User: How does this antibody Fv sit on its target, a phage integrase N-terminal SAM-like domain-containing protein from Marinilabiliaceae?
Target: MRKKTSLTIVERAMVLVPEFKSRAVKLEHQVVLRGQSASTLNNYIRRIALFVIHFEKLPEQVSEDEINEYLVALARDPKAPSRSSFKHMVYGLRYYYRLLGMNKKAIALPSLKQDTKLPIVLNQQELKMLFAV
Starting design: VH: DVKLVESGGGLVKLGGSLKLSCAASGFTFSDYDMSWVRQTPEKRLELVATIFDPDGLKYHPDTMKGRFTISRDNAKNTLYLQMSSLKSEDTALYYCARHQEDPDRAPLYWGQGTTLTVSS VL: DVVMTQTPLSLPVSLGDPASISCRSSQSVNGIIFRTYLHWYLQKPGQSPKLLIYKISNRASGVPDKFSGSGSGTDFTLKISRVEAEDQGVYFCSQRHDYDTTFGGGTKLEIK

This is the structural model for those sequences.
């Protein structure tokens, strides 16, 4: 394999699926507008780009069954069973679908059963607003 | 010495087809991304296509899509440009270019070019 | 589409004088996820373009230090501290934006 490839994962996704560029711009704008870090954007966009490369489609064009199969395969991969990789894929896809107003797809993604317990002061409405962003 | 020699240009009628070749030497051909860049009679430079090795991923600007196809044969150290549905605005000097190795990603080495003239 | 606008289109310069060429991009080269690079090329009469400056300010191999590049955002400048006869030709700026590349319209530098 050539060591000096000039394309990043995000750029490869954009070449394969040209319409992905407009989606990446939308993601960048929203991350900036919400005051989120460049690190957050890079984590999300890299995972979304890998998803796009795998399916050669925009995420909104991939069925729920296909998404679930992909996520199961990712969770079972012995080479990359990182919980962080799986988390970033789910968070990235959820963010993406919410950006497009596709809340049904966003909710259908696996619930992250984290050791992350929200502060006990958040009520259910505040929690929904947090995940709606 | 890096050497790129374009060939296959000539006079072609509107709507015609032509295939350009670029013979490469002086470097490991398969290690480098390659482009076709054209210079119009008005001296403007325009990217025509890029091929990104190793998997042969190709990019064509919207104005070239569907009419032009870049390809490479690593065994022959040769880059190709297949052109079809030629228009008068395709009249130009066509350069073969090898990209830099590292993140600069600029076409660094250019051939002398081969001329395509599309007659009305 | 990214549009690169160069000024001036023609630049007559007295031998030994400085010269300055401007390039403006329709899109900023500063982004979080998009990688963009600004380059300068010189095409001498009868020759193919040669890389002069890459990534705004880095001189290509063999390029004298009288050439310097600067700029950010959408505005970029190539400077030549002392113009000599061998510097005549057409100067192009170029922007690599992701997988695409666009070129400025060129600036013809001539000794007057």
């Amino acid at each position: 394999m050539r060591k000096k490839t000039s394309l990043t994962i995000v750029e490869r996704a954009m070449v394969l699926v040209p319409e992905f560029k407009s989606r990446a711009v939308k993601l960048e704008h929203q991350v900036v507008l919400r005051g989120q870090s460049a690190s957050t954007l890079n984590n999300y966009i890299r995972r979304i780009a890998l998803f796009v490369i795998h399916f050669e489609k925009l995420p909104e064009q991939v069925s729920e069954d296909e998404i679930n199969e992909y996520l199961v395969a990712l969770a079972r991969d012995p080479k990359a069973p990182s919980r962080s990789s799986f988390k970033h894929m789910v968070y990235g896809l959820r963010y993406y679908y919410r950006l497009l107003g596709m809340n049904k797809k966003a909710i259908a993604l696996p619930s992250l059963k984290q050791d992350t317990k929200l502060p006990i002061v958040l009520n259910q409405q505040e929690l929904k607003m947090l995940f709606a962003v | 010495d890096v050497k790129l020699v374009e060939s296959g240009g000539g006079l072609v009628k509107l709507g015609g087809s032509l295939k350009l070749s670029c013979a490469a030497s002086g470097f490991t051909f398969s290690d480098y991304d390659m482009s076709w860049v054209r210079q119009t009679p008005e001296k403007r430079l325009e990217l025509v296509a890029t091929i990104f090795d190793p998997d042969g991923l190709k990019y064509h600007p919207d104005t070239m899509k569907g009419r032009f196809t870049i390809s490479r044969d690593n065994a022959k150290n040769t880059l190709y440009l297949q052109m079809s549905s030629l228009k008068s605005e395709d009249t130009a000097l066509y350069y073969c270019a090898r990209h830099q190795e590292d993140p600069d990603r600029a076409p660094l080495y250019w051939g002398q070019g081969t001329t395509l003239t599309v007659s009305s | 589409d990214v549009v690169m606008t160069q000024t001036p289109l023609s630049l007559p310069v007295s031998l030994g004088d400085p010269a300055s060429i401007s390039c403006r991009s329709s899109q900023s080269v500063n982004g979080i996820i998009f990688r963009t690079y600004l380059h300068w090329y010189l095409q001498k009469p009868g020759q193919s373009p040669k890389l002069l400056i890459y990534k705004i300010s880095n001189r290509a191999s063999g390029v004298p230090d009288k050439f310097s590049g600067s700029g950010s955002g959408t505005d970029f400048t190539l400077k030549i501290s002392r113009v000599e006869a061998e510097d005549q030709g057409v100067y192009f700026c170029s922007q690599r934006h992701d997988y695409d590349t666009t070129f400025g319209g060129g600036t013809k530098l001539e000794i007057k």

Model: All structures and outcomes here are computed, not measured. With each chain numbered sequentially, the heavy chain (HC) meets the target's Lys4–Leu7 loop and helical residues Glu11, Arg12, Val15 and Leu16. The light chain (LC) covers a largely helical surface including Met14, Lys21, Glu28, Leu41 and Ile45. This design is our first reference.

User: Say we put isoleucine in place of HC Asp104. Gain, loss or no real change?

Model: A predicted gain, making this candidate the reference. Neither side chain at this CDR-H3 position keeps contact with the target, so the cause is unclear. HC Asp33 shifts its hydrogen bonding from target Ser6 to Thr5, and HC Arg105 leaves Ser6.

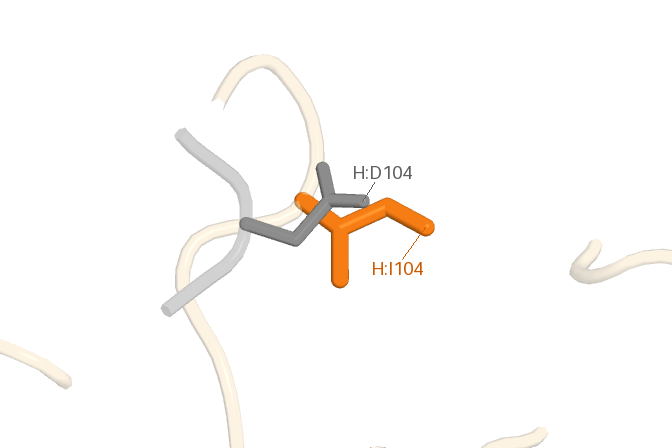
Isoleucine in place of HC Asp104, with no target residue near enough to draw; close-ups show old side chains gray, new ones orange and target residues blue. Dashes in these pictures mark polar contacts in a single prediction; the text follows the consensus of the predictions, so the two can differ.

User: With glutamate in place of HC Asp33, which binds more tightly, candidate or reference?

Model: The candidate, by prediction, so it takes over. In CDR-H1, aspartate touches target Thr5 and forms a backbone hydrogen bond there, whereas glutamate has no lasting partner. HC Phe52 now reaches target Val15, so the benefit may be indirect.

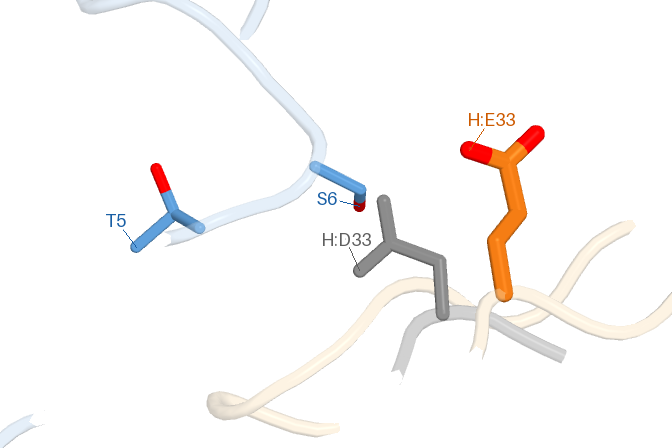
Glutamate in place of HC Asp33, with target Thr5 and Ser6.

User: Imagine isoleucine in place of HC Asp53. How would affinity compare?

Model: Predicted affinity is higher, and we keep the substitution. Aspartate in CDR-H2 only grazes the target's loop. Isoleucine lies against its Lys4, Thr5 and Ser6 and adds backbone hydrogen bonding to Ser6, which HC Glu33 now also bonds. An uncharged, branched side chain probably lets the loops sit closer.

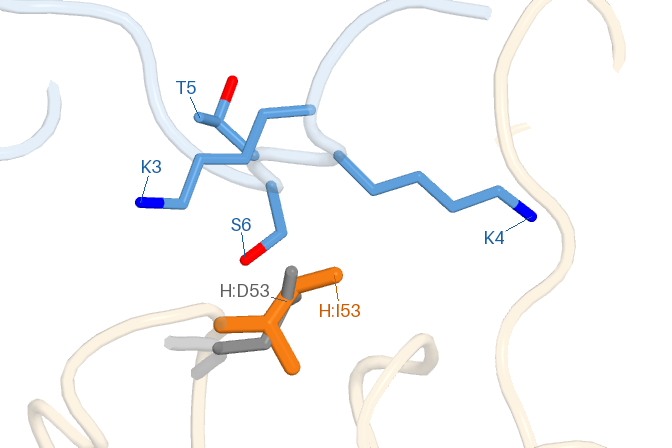
Isoleucine in place of HC Asp53, with target Lys3 through Ser6.

User: Can asparagine in place of HC Asp31 out-bind the reference?

Model: No, a tie is predicted, so aspartate stays. Either CDR-H1 residue rests against target Lys4, suggesting the charge matters little.

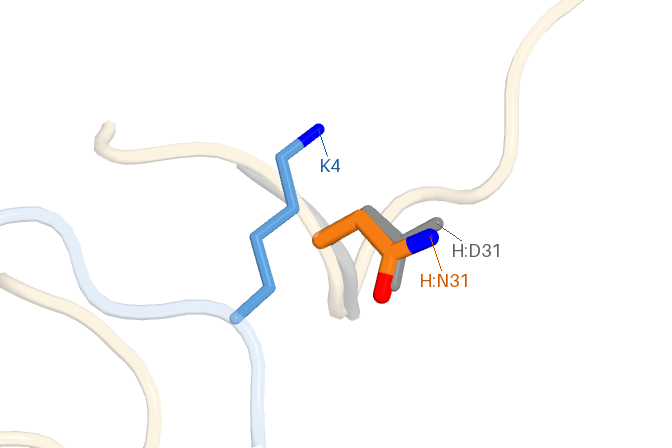
Asparagine in place of HC Asp31, with target Lys4.

User: Should we expect improvement from tryptophan in place of HC Phe52?

Model: No, expect a decline. Tryptophan keeps phenylalanine's contacts with target Leu7 and Val15 and adds Ser6, but HC Ile53 loses its packing and backbone-to-backbone bond with Ser6, and HC Pro54 leaves target Thr5. The bigger ring may wedge the loops apart. Phenylalanine stays.

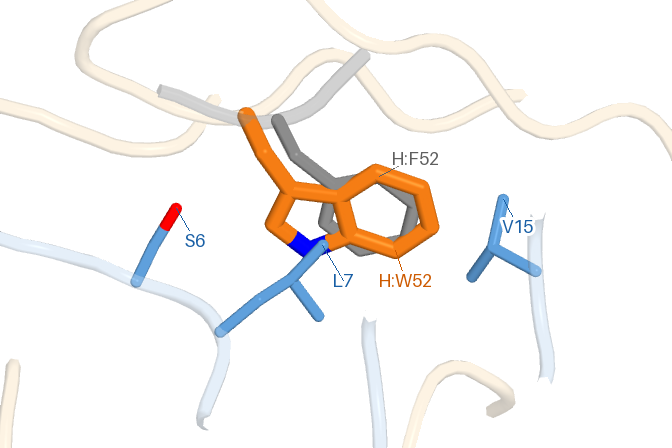
Tryptophan in place of HC Phe52, with target Ser6, Leu7 and Val15.

User: What verdict would you give aspartate back in place of HC Glu33?

Model: Neutral; predicted binding is flat, and glutamate remains. Aspartate still hydrogen-bonds to target Ser6, without packing against it. HC Ile53 loses its backbone-to-backbone bond there, while LC Arg35 gains a bond, perhaps compensating. Glutamate's earlier advantage seems to depend on its surroundings.

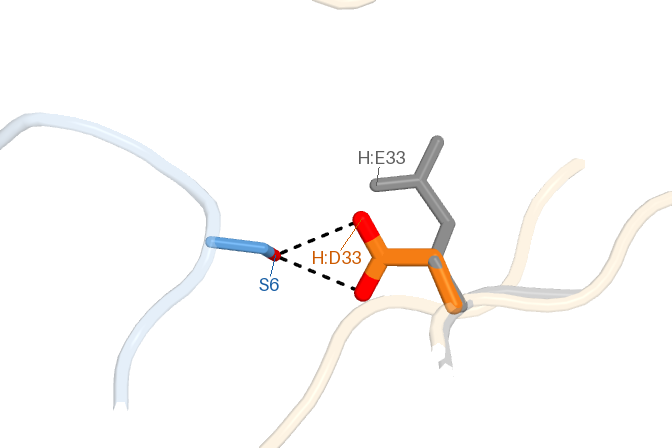
Aspartate in place of HC Glu33, with target Ser6.

User: Say we engineer phenylalanine in place of LC Arg96. What happens to binding?

Model: A large predicted loss, so arginine stays. This CDR-L3 arginine only brushes target Ser6, and phenylalanine makes no stable contact. Yet HC Ile53 loses its hydrogen bonding to Ser6, suggesting arginine helps organize the site.

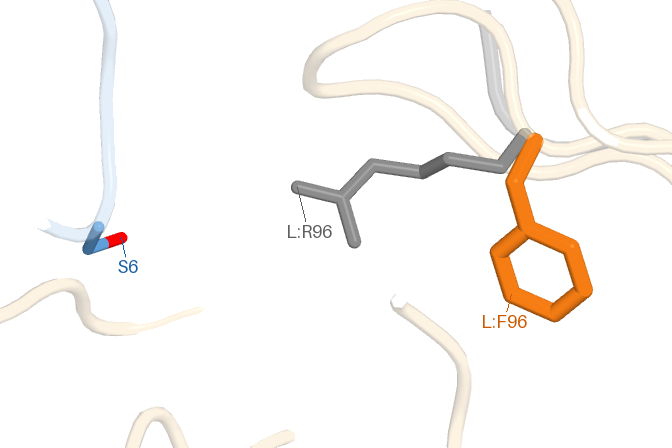
Phenylalanine in place of LC Arg96, with target Ser6.

User: Which binds more tightly, the reference or a candidate with glutamine in place of HC Glu33?

Model: Neither; they look equivalent in the predictions, and the reference stands. Glutamine touches target Ser6 without glutamate's hydrogen bond, while LC Arg96 gains one to that serine's backbone. The negative charge seems dispensable.

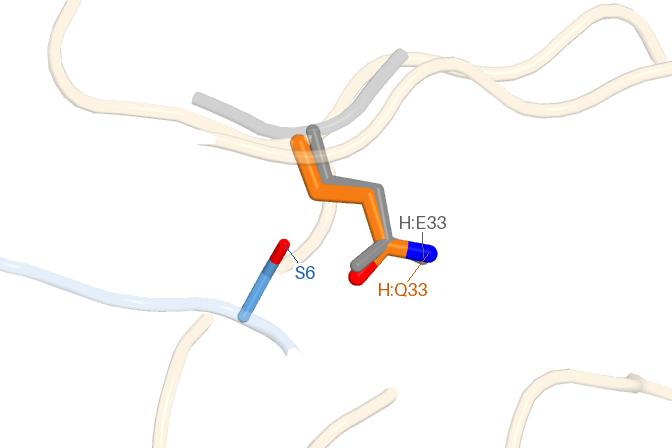
Glutamine in place of HC Glu33, with target Ser6.

User: How would affinity compare with glutamate in place of LC Asp98?

Model: Predicted affinity is roughly unchanged, so aspartate stays. The longer CDR-L3 side chain gives up a salt bridge with target Lys21 and reaches Met14. Both acids sit near target Glu11, so any repulsion probably persists.

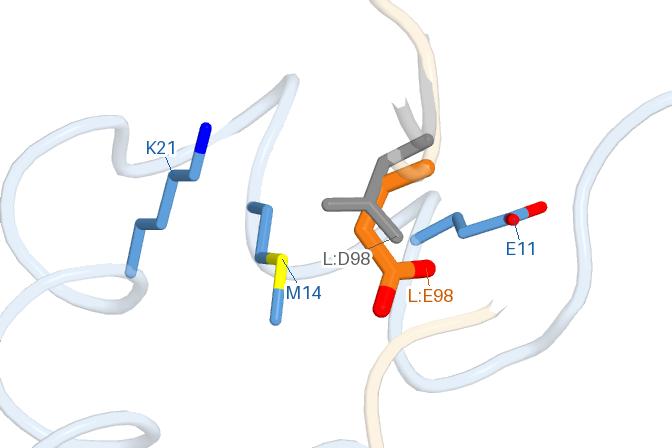
Glutamate in place of LC Asp98, with target Glu11, Met14 and Lys21.

User: Can phenylalanine in place of HC Leu57 beat the reference?

Model: No, it is predicted to fall short, and leucine stays. From CDR-H2, leucine nestles against target Arg12, Val15 and Leu16, whereas phenylalanine keeps only Arg12. A flat ring apparently fits this hydrophobic patch less well.

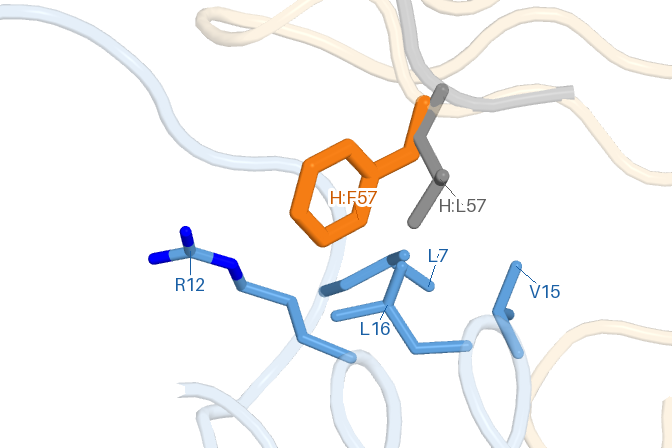
Phenylalanine in place of HC Leu57, with target Leu7, Arg12, Val15 and Leu16.

User: Would glutamate in place of LC Ile32 improve the binder?

Model: No, expect no meaningful change; isoleucine stays. Glutamate loses this CDR-L1 position's packing against target Glu28, Ala38 and Leu41 but retains the backbone hydrogen bond to Glu28, which may matter more than the side chain.

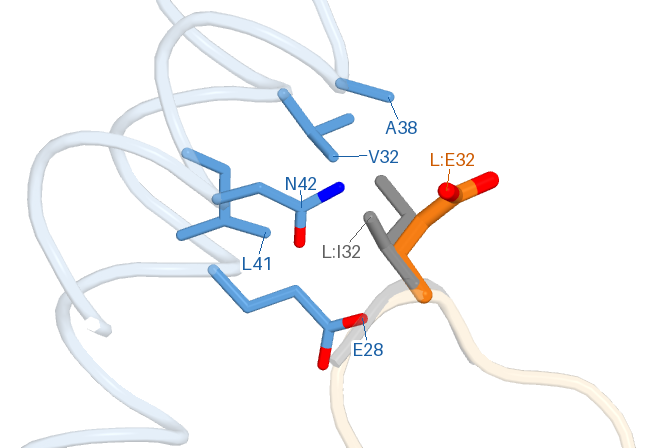
Glutamate in place of LC Ile32, with target Glu28, Val32, Ala38, Leu41 and Asn42.

User: What is the verdict on arginine in place of HC Asp55, leucine in place of LC Ile32 and leucine in place of LC Asp98, together?

Model: Favorable; predicted binding goes up, and all three enter the reference. HC Arg55, in CDR-H2, trades a salt bridge with target Arg12 for packing against it, despite their like charges. LC Leu32 touches target Val32 instead of Ala38. LC Leu98 gives up the salt bridge to target Lys21 but removes an acid beside Glu11, and lies against both of them and Met14. Better packing and relieved repulsion may contribute, but no single substitution can take the credit.

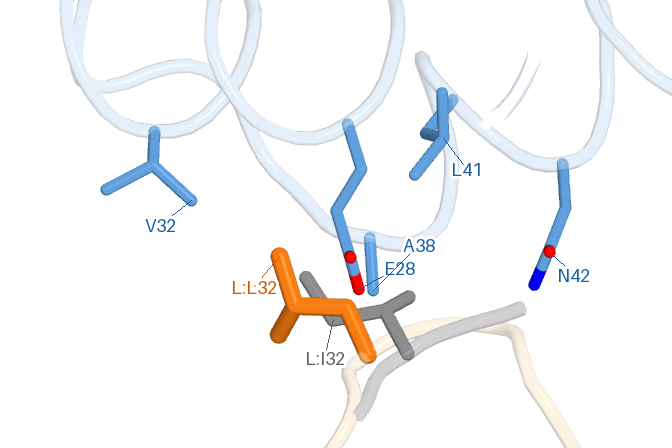
Leucine in place of LC Ile32, with target Glu28, Val32, Ala38, Leu41 and Asn42.

User: Say we put isoleucine back in place of LC Leu32. Gain, loss or neither?

Model: No real change is predicted, so leucine remains. Isoleucine touches target Ala38 rather than Glu28 and Val32, keeping Leu41 and the backbone bond. The previous gain therefore probably comes from one or both of the other substitutions.

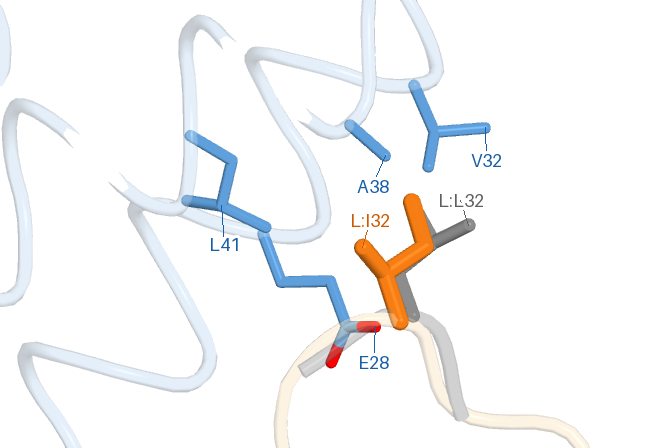
Isoleucine in place of LC Leu32, with target Glu28, Val32, Ala38 and Leu41.

User: With tyrosine in place of HC Phe52, does candidate or reference bind more tightly?

Model: The reference, by a wide predicted margin, so it stands. Both rings contact target Leu7. HC Glu33 gains bonds to the target's loop, but HC Ile53 loses its hydrogen bonding to Ser6 and HC Asp31 leaves Lys4. As with tryptophan, extra bulk and a polar group may displace that loop.

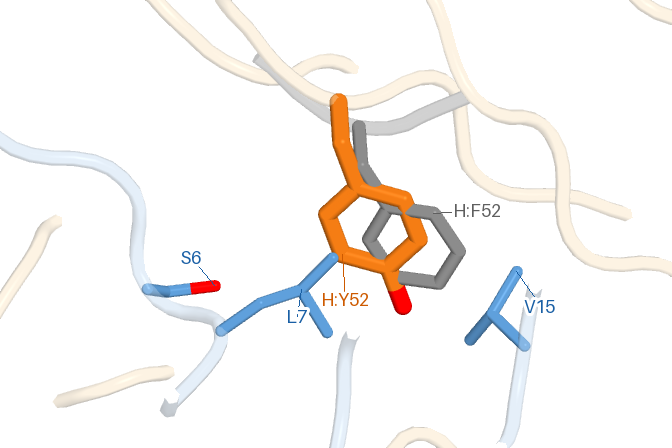
Tyrosine in place of HC Phe52, with target Ser6, Leu7 and Val15.

User: Imagine phenylalanine in place of LC Tyr99. How would affinity compare?

Model: Predicted affinity is far lower, so tyrosine stays. The CDR-L3 ring moves from target Met14 and Val15 to Leu7 and Val15, and HC Ile53 loses its hydrogen bonding to Ser6. The hydroxyl may position the ring, though it shows no bond to the target.

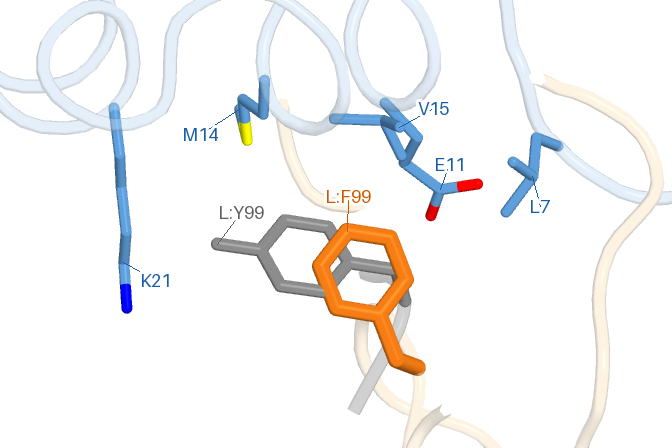
Phenylalanine in place of LC Tyr99, with target Leu7, Glu11, Met14, Val15 and Lys21.

User: Can glutamine in place of HC Glu33 out-bind the present reference?

Model: No, the prediction is another tie, and glutamate stays. Glutamine again touches target Ser6 without bonding, while LC Arg96 bonds to that serine's backbone, possibly compensating.

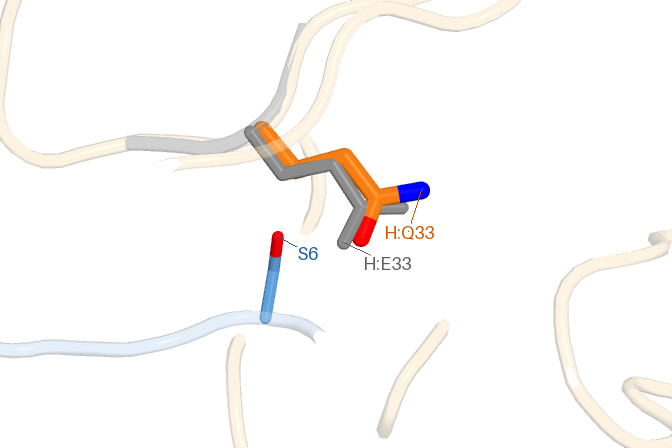
Glutamine in place of HC Glu33, with target Ser6.

User: Which design is best overall?

Model: The current reference, which acquired HC Glu33, Ile53, Arg55 and Ile104 and LC Leu32 and Leu98. It is predicted to bind far better than the start, with a confidently modelled interface.
Final design: VH: DVKLVESGGGLVKLGGSLKLSCAASGFTFSDYEMSWVRQTPEKRLELVATIFIPRGLKYHPDTMKGRFTISRDNAKNTLYLQMSSLKSEDTALYYCARHQEDPIRAPLYWGQGTTLTVSS VL: DVVMTQTPLSLPVSLGDPASISCRSSQSVNGLIFRTYLHWYLQKPGQSPKLLIYKISNRASGVPDKFSGSGSGTDFTLKISRVEAEDQGVYFCSQRHLYDTTFGGGTKLEIK

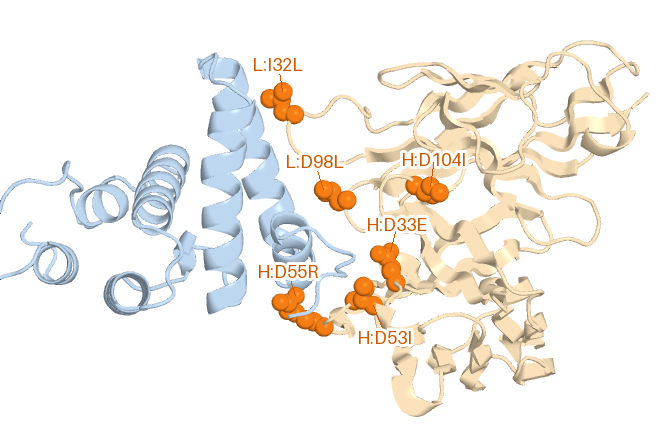
The final complex, with the target pale blue, the binder pale orange and side chains differing from the start as orange spheres.

User: What does this target want from a binder?

Model: The predictions favor a close hold on the target's loop through HC Ile53, whose hydrogen bonding to Ser6 disappears in every steep decline. They favor phenylalanine at HC 52 against target Leu7, leucine at HC 57 against Val15 and Leu16, tyrosine at LC 99 against Met14 and Val15, and arginine at LC 96 despite its minimal contact. Isoleucine is preferred to aspartate at HC 104, for unclear reasons, while HC Arg55 and LC Leu98 are supported only jointly. HC 31 and 33 accept an acid or an amide, and LC 32 tolerates aliphatic or acidic side chains. The predictions argue against larger or more polar rings at HC 52, and against phenylalanine at HC 57, LC 96 or LC 99.